Side-chain swaps in a minibinder against Tie-1

The starting design is a 78-residue minibinder that sits against a fibronectin type-III domain of the receptor tyrosine kinase Tie-1, with its helices against the target's strands and loops and a short strand paired with one of the target's own. All structures and effects on binding described here are a computer model's estimates, presumably sensible, but none has been measured.

Target sequence: PPVPLAAPRLLTKQSRQLVVSPLVSFSGDGPISTVRLHYRPQDSTMDWSTIVVDPSENVTLMNLRPKTGYSVRVQLSRPGEGGEGAWGPPTLMTTDCPEP

Starting design: SAFSKLSRKEQTKDVNKMDKEMDEIVEEAEKKGMSIEEIVDKYGKRFGKKFKKYKGVRYDKNVIKNAIKNAKEIRKEQ

Computed backbone of the complex, before any changes:
């Protein structure tokens, strides 16, 4: 199964949204059919929000808290049963302060 | 999808509109005394359908629940 070698990349941030590039370099066999991304505030006891995303497209995380650091990481999957890989390293993505 | 063909500025504006819609629904539900679980039960399917326009995203129940929690927390901070 694929093992992510990097964290997802932040493209754009606003006060309540983050635009993320989900596909990362990985070790192991492809092809990659799906990417799972999960996120929650850093140091939070909230359950992870998890979304299934297209590996070729950017994804927008929405309805976020302003001025909040989010821990974000991805899991890559090959087609078929048993194709899910391990979660990759997390990264911190911080939303902007609220609009005046 | 139609969303993916928008410029990044237009995408930001569209998402801001979605945030506002959710905030308004949560505010009204709180005025009626609804718990988070009640809001998810009543409105979660509608929110899930709205989120589908955002590119290949298949939202789990926690995405909707956490979005509602965020709306509540932002209101408390006001």
């Amino acid at each position: 199964p694929p093992v992510p070698l990097a964290a997802p990349r932040l493209l754009t941030k606003q006060s309540r949204q983050l635009v993320v590039s989900p596909l990362v370099s990985f070790s192991g066999d492809g092809p990659i059919s799906t990417v799972r991304l999960h996120y929650r505030p850093q140091d939070s006891t909230m359950d992870w929000s998890t979304i299934v995303v297209d590996p070729s497209e950017n994804v927008t995380l929405m309805n976020l808290r302003p001025k909040t650091g989010y821990s974000v990481r991805v899991q890559l999957s090959r087609p078929g049963e048993g194709g899910e890989g391990a979660w990759g390293p997390p990264t911190l993505m911080t939303t902007d302060c609220p609009e005046p | 999808s139609a969303f993916s063909k928008l410029s990044r500025k237009e995408q930001t504006k569209d998402v801001n509109k979605m945030d506002k819609e959710m905030d308004e629904i949560v505010e009204e539900a709180e005025k009626k005394g609804m718990s988070i679980e009640e809001i998810v039960d009543k409105y979660g399917k509608r929110f899930g359908k709205k989120f589908k326009k955002y590119k290949g995203v298949r939202y789990d129940k926690n995405v909707i629940k956490n979005a509602i929690k965020n709306a509540k927390e932002i209101r408390k901070e006001q």

Binder Arg58 and Asp60 form backbone hydrogen bonds with target Val52 and Thr50. Binder Val15, Phe51 and Tyr54 gather around target Met62. Helix 1 runs past target Gln14, Arg16 and Gln17, with its Asp23 in a salt bridge to Arg16, while helix 3 meets target Met46, Ser49, Asn63 and Arg65.

1. D60E comes out ahead of the starting design in the prediction. This loop residue, just after the binder's strand, keeps its backbone bond to target Thr50 and gains a salt bridge with target Arg36, probably because glutamate reaches one carbon further. Binder Lys61 also gains a backbone bond to Thr50. The swap is carried forward.

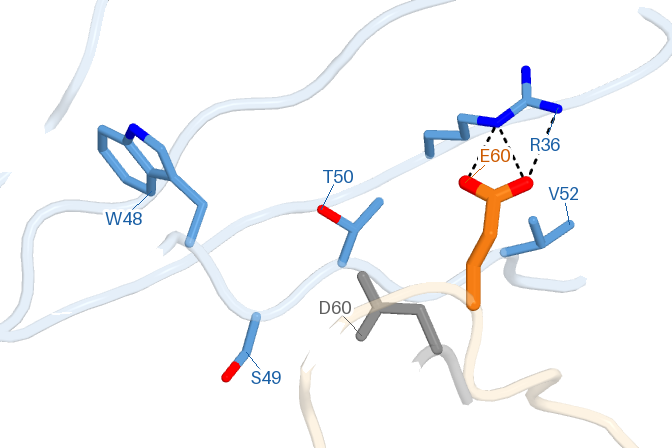
D60E near target Arg36, Thr50 and Val52, with the old side chain in gray, the new one in orange and target residues in blue. In every panel, a dashed line is a polar contact in that particular model; the text counts only contacts that most of the models share.

2. E73D is predicted to be about level with the best design so far and is not kept. In helix 3, Glu73 rests against target Arg65. Aspartate holds that contact and adds a salt bridge, and binder Glu77 gains one too, but binder Asn70 loses its hydrogen bond to the same arginine. These changes may offset one another.

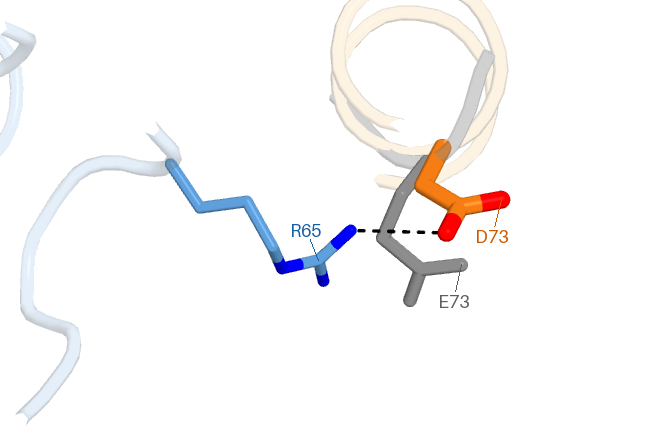
E73D beside target Arg65.

3. With Y54N, the mutant falls behind in the prediction and is dropped. The loop tyrosine lies against target Met62, whereas asparagine bonds to the backbone of target Thr60. A small polar group seems a poor exchange for a ring covering methionine. Binder Thr12 also loses its contacts with target Gln14 and Gln17.

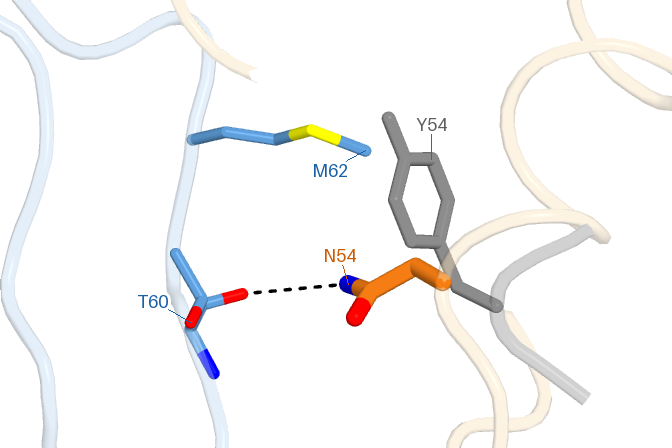
Y54N with target Thr60 and Met62.

4. R58W/N66S comes out far behind in the prediction. In the binder's strand, Trp58 still touches target Val52 but lacks the backbone bond that Arg58 makes, and the neighboring backbone bonds to target Thr50 disappear. In helix 3, Ser66 only grazes target Ser49, whereas Asn66 bonds to Ser49 and the Asp47 backbone and touches Met46. Either swap could be responsible, and neither is kept.

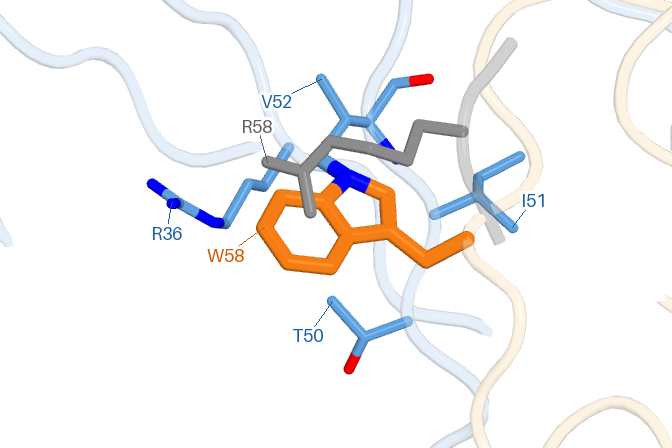
R58W with target Arg36, Thr50, Ile51 and Val52.

5. R8K leaves the prediction essentially unchanged and is set aside. Arg8 in helix 1 leans on target Thr12, which the shorter lysine hardly reaches. That contact appears to contribute little.

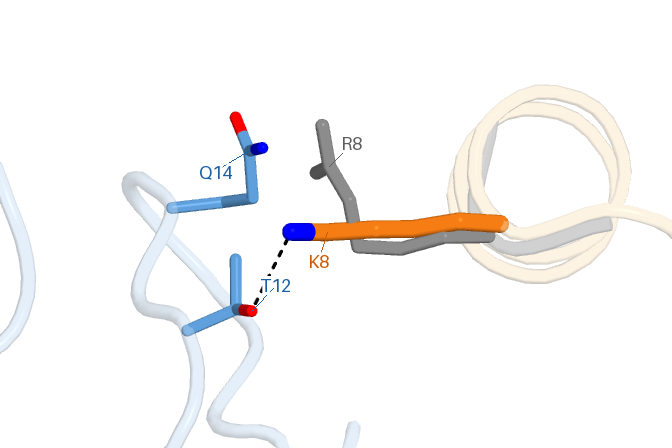
R8K near target Thr12 and Gln14.

6. D19E/N62K roughly ties with the best design so far in the prediction and is not adopted. In helix 1, Glu19 keeps aspartate's bond to the backbone of target Asn63 but loses the one to its side chain. In helix 3, Lys62 stays against target Asp47 but gives up asparagine's bond to the Trp48 backbone. New contacts from binder Met18 to target Met62 and Asn63 may compensate.

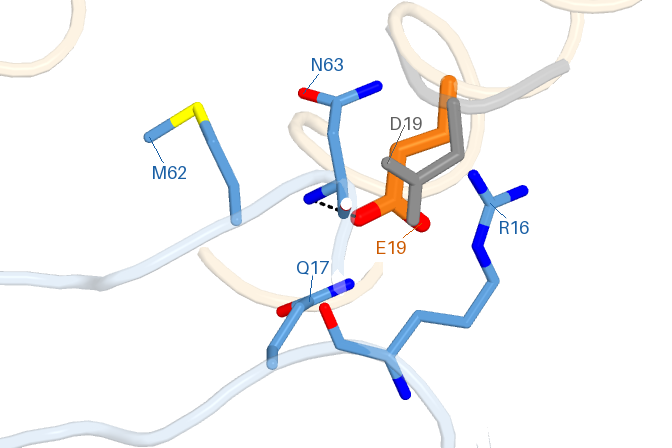
D19E among target Arg16, Gln17, Met62 and Asn63.

7. The prediction puts T12R/F47Y ahead, and both swaps are carried forward. In helix 1, Arg12 retains threonine's contact with target Gln14 but not those with Gln17. In helix 2, Phe47 has no lasting target contact, while tyrosine forms a hydrogen bond with target Asn63. Binder Met18 also settles against target Met62. The added hydroxyl is a plausible source of the gain, but this mutant cannot separate the two swaps.

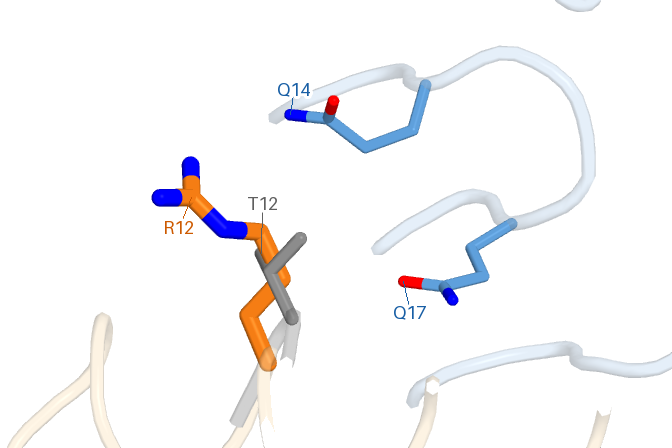
T12R with target Gln14 and Gln17.

8. Y54L/K61P comes out behind in the prediction and is discarded. Leu54 only brushes target Met62, which tyrosine covers. At the start of helix 3, Pro61 loses lysine's backbone bond to target Thr50, as might be expected of a residue with no amide hydrogen. The cost could come from either swap, though reduced contact with Met62 echoes Y54N.

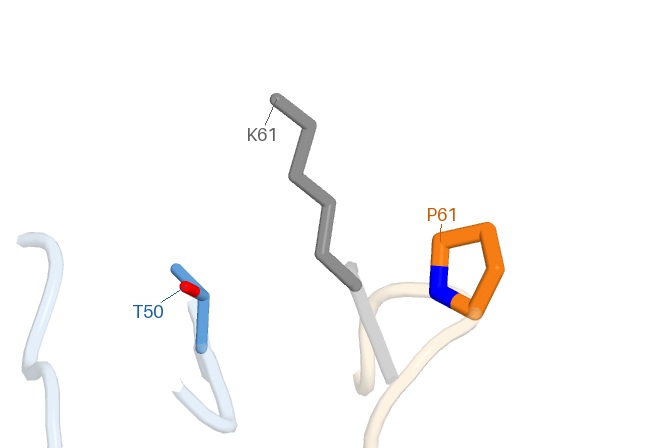
K61P beside target Thr50.

9. Y47V/V63G lands far behind in the prediction and is not kept. Val47 cannot make tyrosine's bond to target Asn63. Binder Val63 lightly touches target Tyr39 and the strand from Ser49 to Ile51, and glycine loses even that. Glycine may also loosen helix 3, whose Lys61 and Asn62 lose their bonds to the target backbone. The share of each swap is unknown.

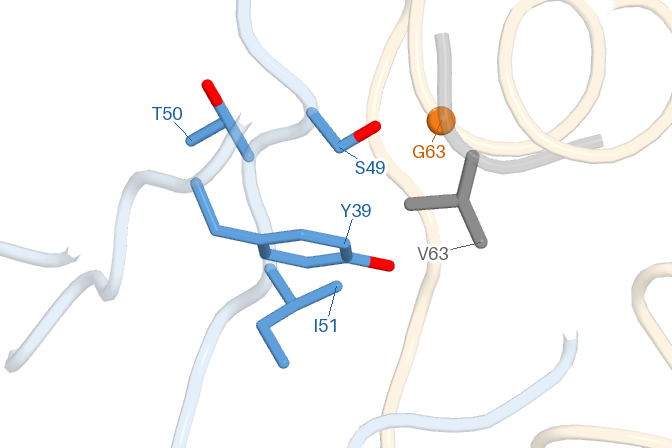
V63G with target Tyr39, Ser49, Thr50 and Ile51.

10. R12L/E60D trails the best design so far in the prediction, so Arg12 and Glu60 stay. Leucine has only faint contact with target Gln14, where arginine rests. Asp60 makes additional hydrogen bonds to target Thr50 but loses the Arg36 salt bridge and the Val52 contact. This agrees with the earlier preference for glutamate, although the swap at 12 may contribute.

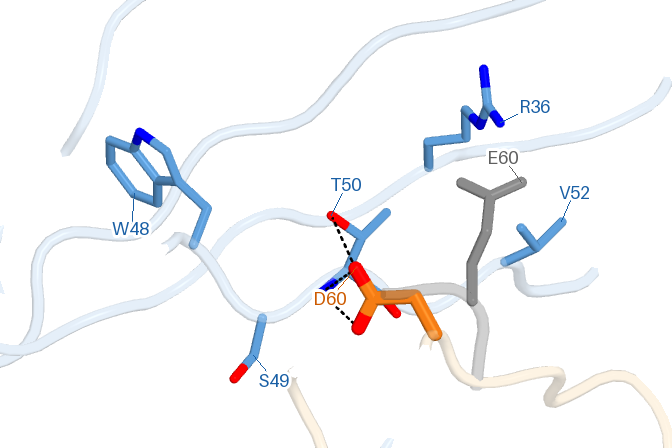
E60D near target Arg36, Thr50 and Val52.

11. N62D comes out ahead in the prediction and is carried forward. Binder Asn62 bonds to the backbone of target Trp48, while aspartate merely skims Trp48 and Ser49, so the local contacts do not explain the gain. Elsewhere, binder Tyr59 gains a bond to the backbone of target Thr60 and a contact with Met62, while binder Glu60 leaves target Arg36 and binder Lys61 loses its bond to Thr50. The strand region may be seated a little differently.

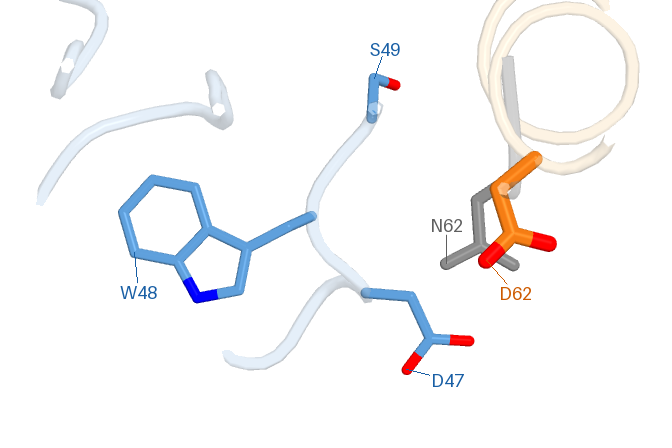
N62D with target Asp47, Trp48 and Ser49.

12. E73Q makes no appreciable difference to the prediction and is not retained. Glutamine lies against target Arg65 just as glutamate does, suggesting that a negative charge is dispensable at this helix 3 position.

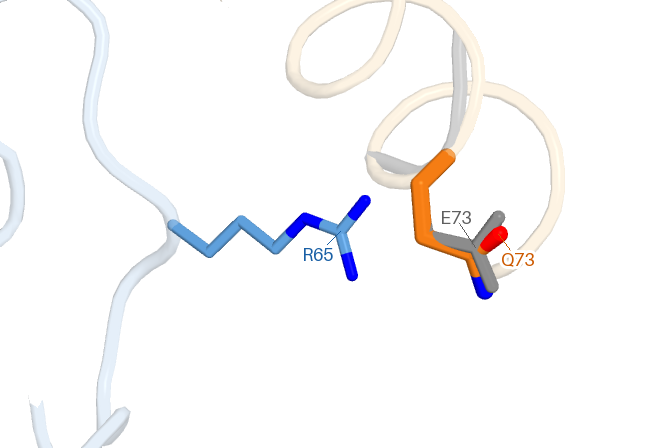
E73Q beside target Arg65.

13. With D23Q, the mutant drops far behind in the prediction. Asp23 in helix 1 forms a salt bridge with target Arg16, which neutral glutamine scarcely contacts. Binder Met22 also loses touch with target Asn63. As this is a single swap, it points to the charge pair as an important anchor, and Asp23 stays.

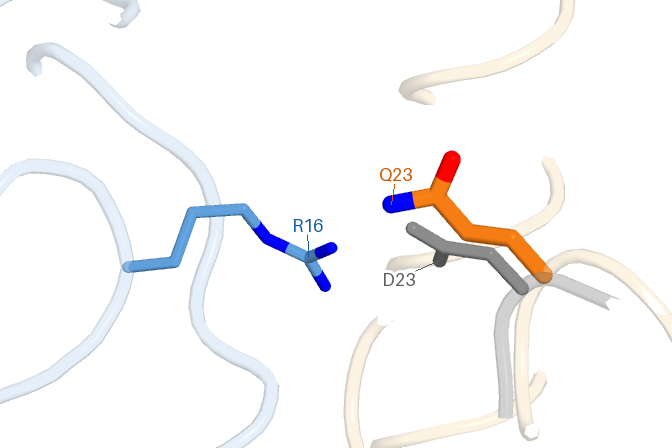
D23Q beside target Arg16.

14. F51L/E60A finishes far behind in the prediction and is dropped. Phe51 in helix 2 sits against target Met62 and binder Glu60 against target Thr50 and Val52, but neither replacement holds a steady contact. The binder shifts on the target, and its Tyr47, Tyr54 and Asn66 lose contacts with target Asn63, Met62 and Met46, respectively. Trimming both sides of the interface at once may unseat it, though neither swap is isolated.

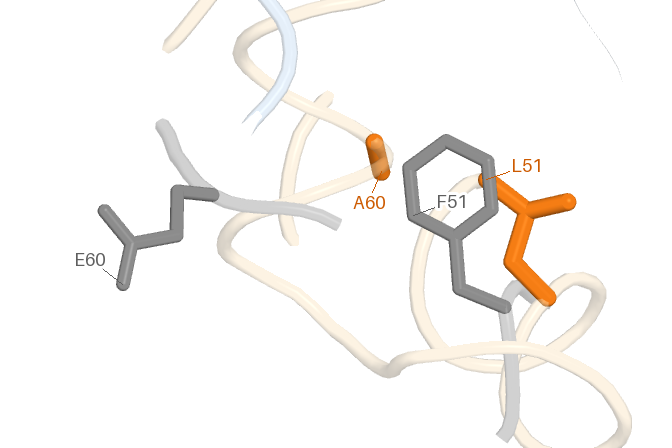
F51L/E60A, with the old binder laid onto the new pose and no target residue close enough to be drawn.

15. N70M comes out about even in the prediction and is not kept. In helix 3, methionine gives up asparagine's bond to the backbone of target Asn63, stays against Arg65 and reaches Met46. Binder Ile74 trades target Arg16 and Pro66 for Arg65. The new nonpolar contact may make up for the lost bond.

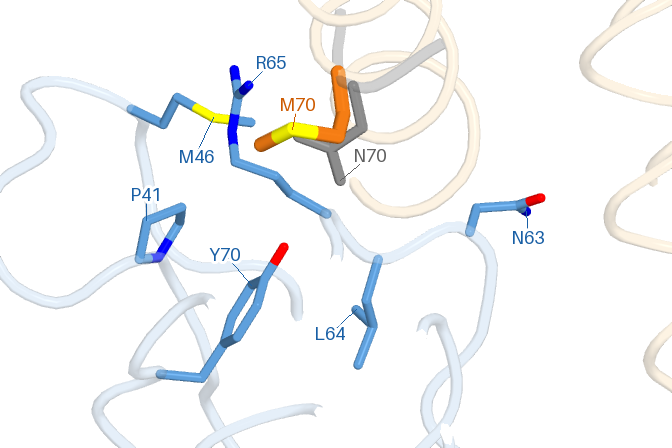
N70M among target Met46, Asn63, Leu64 and Arg65.

16. The prediction places D19E/E73R far behind, and both swaps are discarded. Glu19 keeps the bond to the backbone of target Asn63 but loses aspartate's bond to Gln17, and binder Tyr47 loses its bond to Asn63. Arg73 still touches target Arg65 but now brings a positive charge beside it. Repulsion is a reasonable suspect, since position 73 accepts aspartate and glutamine and D19E is tolerated alongside N62K. That earlier mutant lacks Tyr47, however, so D19E may cost more here.

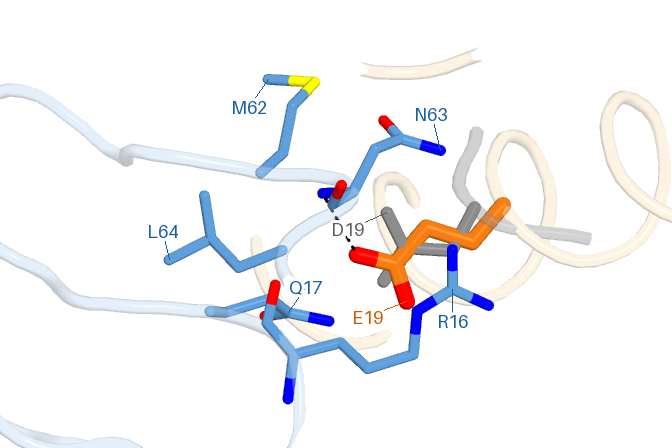
D19E with target Arg16, Gln17, Met62 and Asn63.

17. Y54D/N70F comes out far behind in the prediction and is not adopted. Asp54 loses tyrosine's contact with target Met62. Phe70 lies along target Asn63, Leu64 and Arg65 without asparagine's bond to the backbone. The other mutants at 54 suggest that losing the ring matters, but the bulk of Phe70 could also play a part.

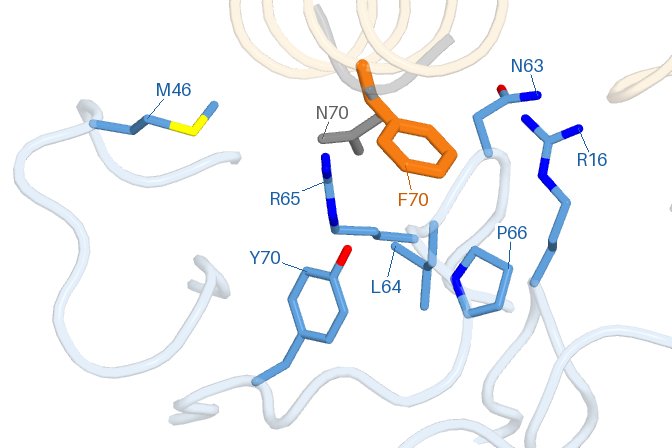
N70F among target Asn63, Leu64, Arg65 and Pro66.

18. D62S is on a par with the best design so far in the prediction, and Asp62 stays. Serine replaces aspartate's glancing contacts at target Trp48 and Ser49 with a bond to the Thr50 backbone. As with asparagine, a direct hydrogen bond from this position brings no evident advantage.

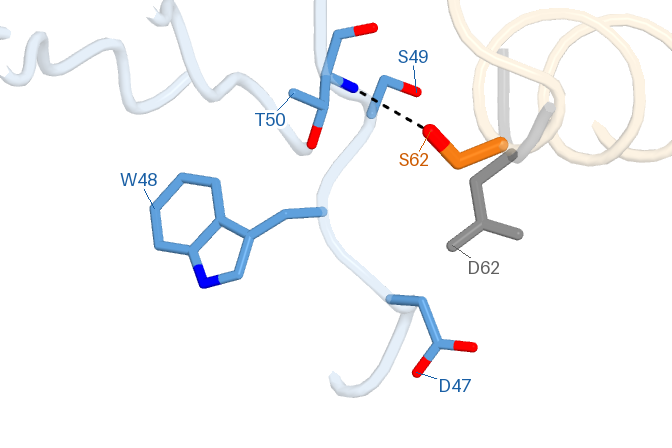
D62S with target Asp47, Trp48, Ser49 and Thr50.

The best design overall is mutant 11, which carries T12R/F47Y/D60E/N62D. It comes out far ahead of the starting design in the prediction, and its interface is modelled with confidence.

Final design: SAFSKLSRKEQRKDVNKMDKEMDEIVEEAEKKGMSIEEIVDKYGKRYGKKFKKYKGVRYEKDVIKNAIKNAKEIRKEQ

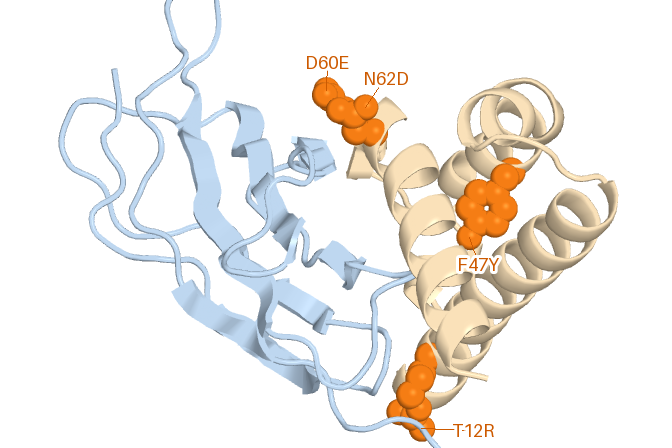
The final complex, with the target in pale blue, the binder in pale orange and the side chains of T12R/F47Y/D60E/N62D as orange spheres.

The predictions favor a binder that surrounds target Met62 with aromatic and other nonpolar side chains, here Phe51, Tyr54, Tyr59, Val15 and Met18. Beside this patch they favor an acid at binder position 23 for target Arg16, and hydrogen-bonding groups at 19 and 47 for target Asn63. Along the target's Thr50 to Val52 strand, they favor backbone pairing from binder positions 58 and 60, with binder Asn66 bonding nearby. Glutamate is preferred to aspartate at 60, although its salt bridge to target Arg36 is absent from the final model.

Binder positions 8, 70 and 73 allow some variety, and 62 does equally well with aspartate or serine. The clearest things to avoid are removing the charge at 23 and removing the ring at 54. On the less direct evidence of paired swaps, the predictions also disfavor tryptophan at 58, proline at 61, glycine at 63, smaller side chains at 47, 51, 60 or 66, and a positive charge at 73 facing target Arg65.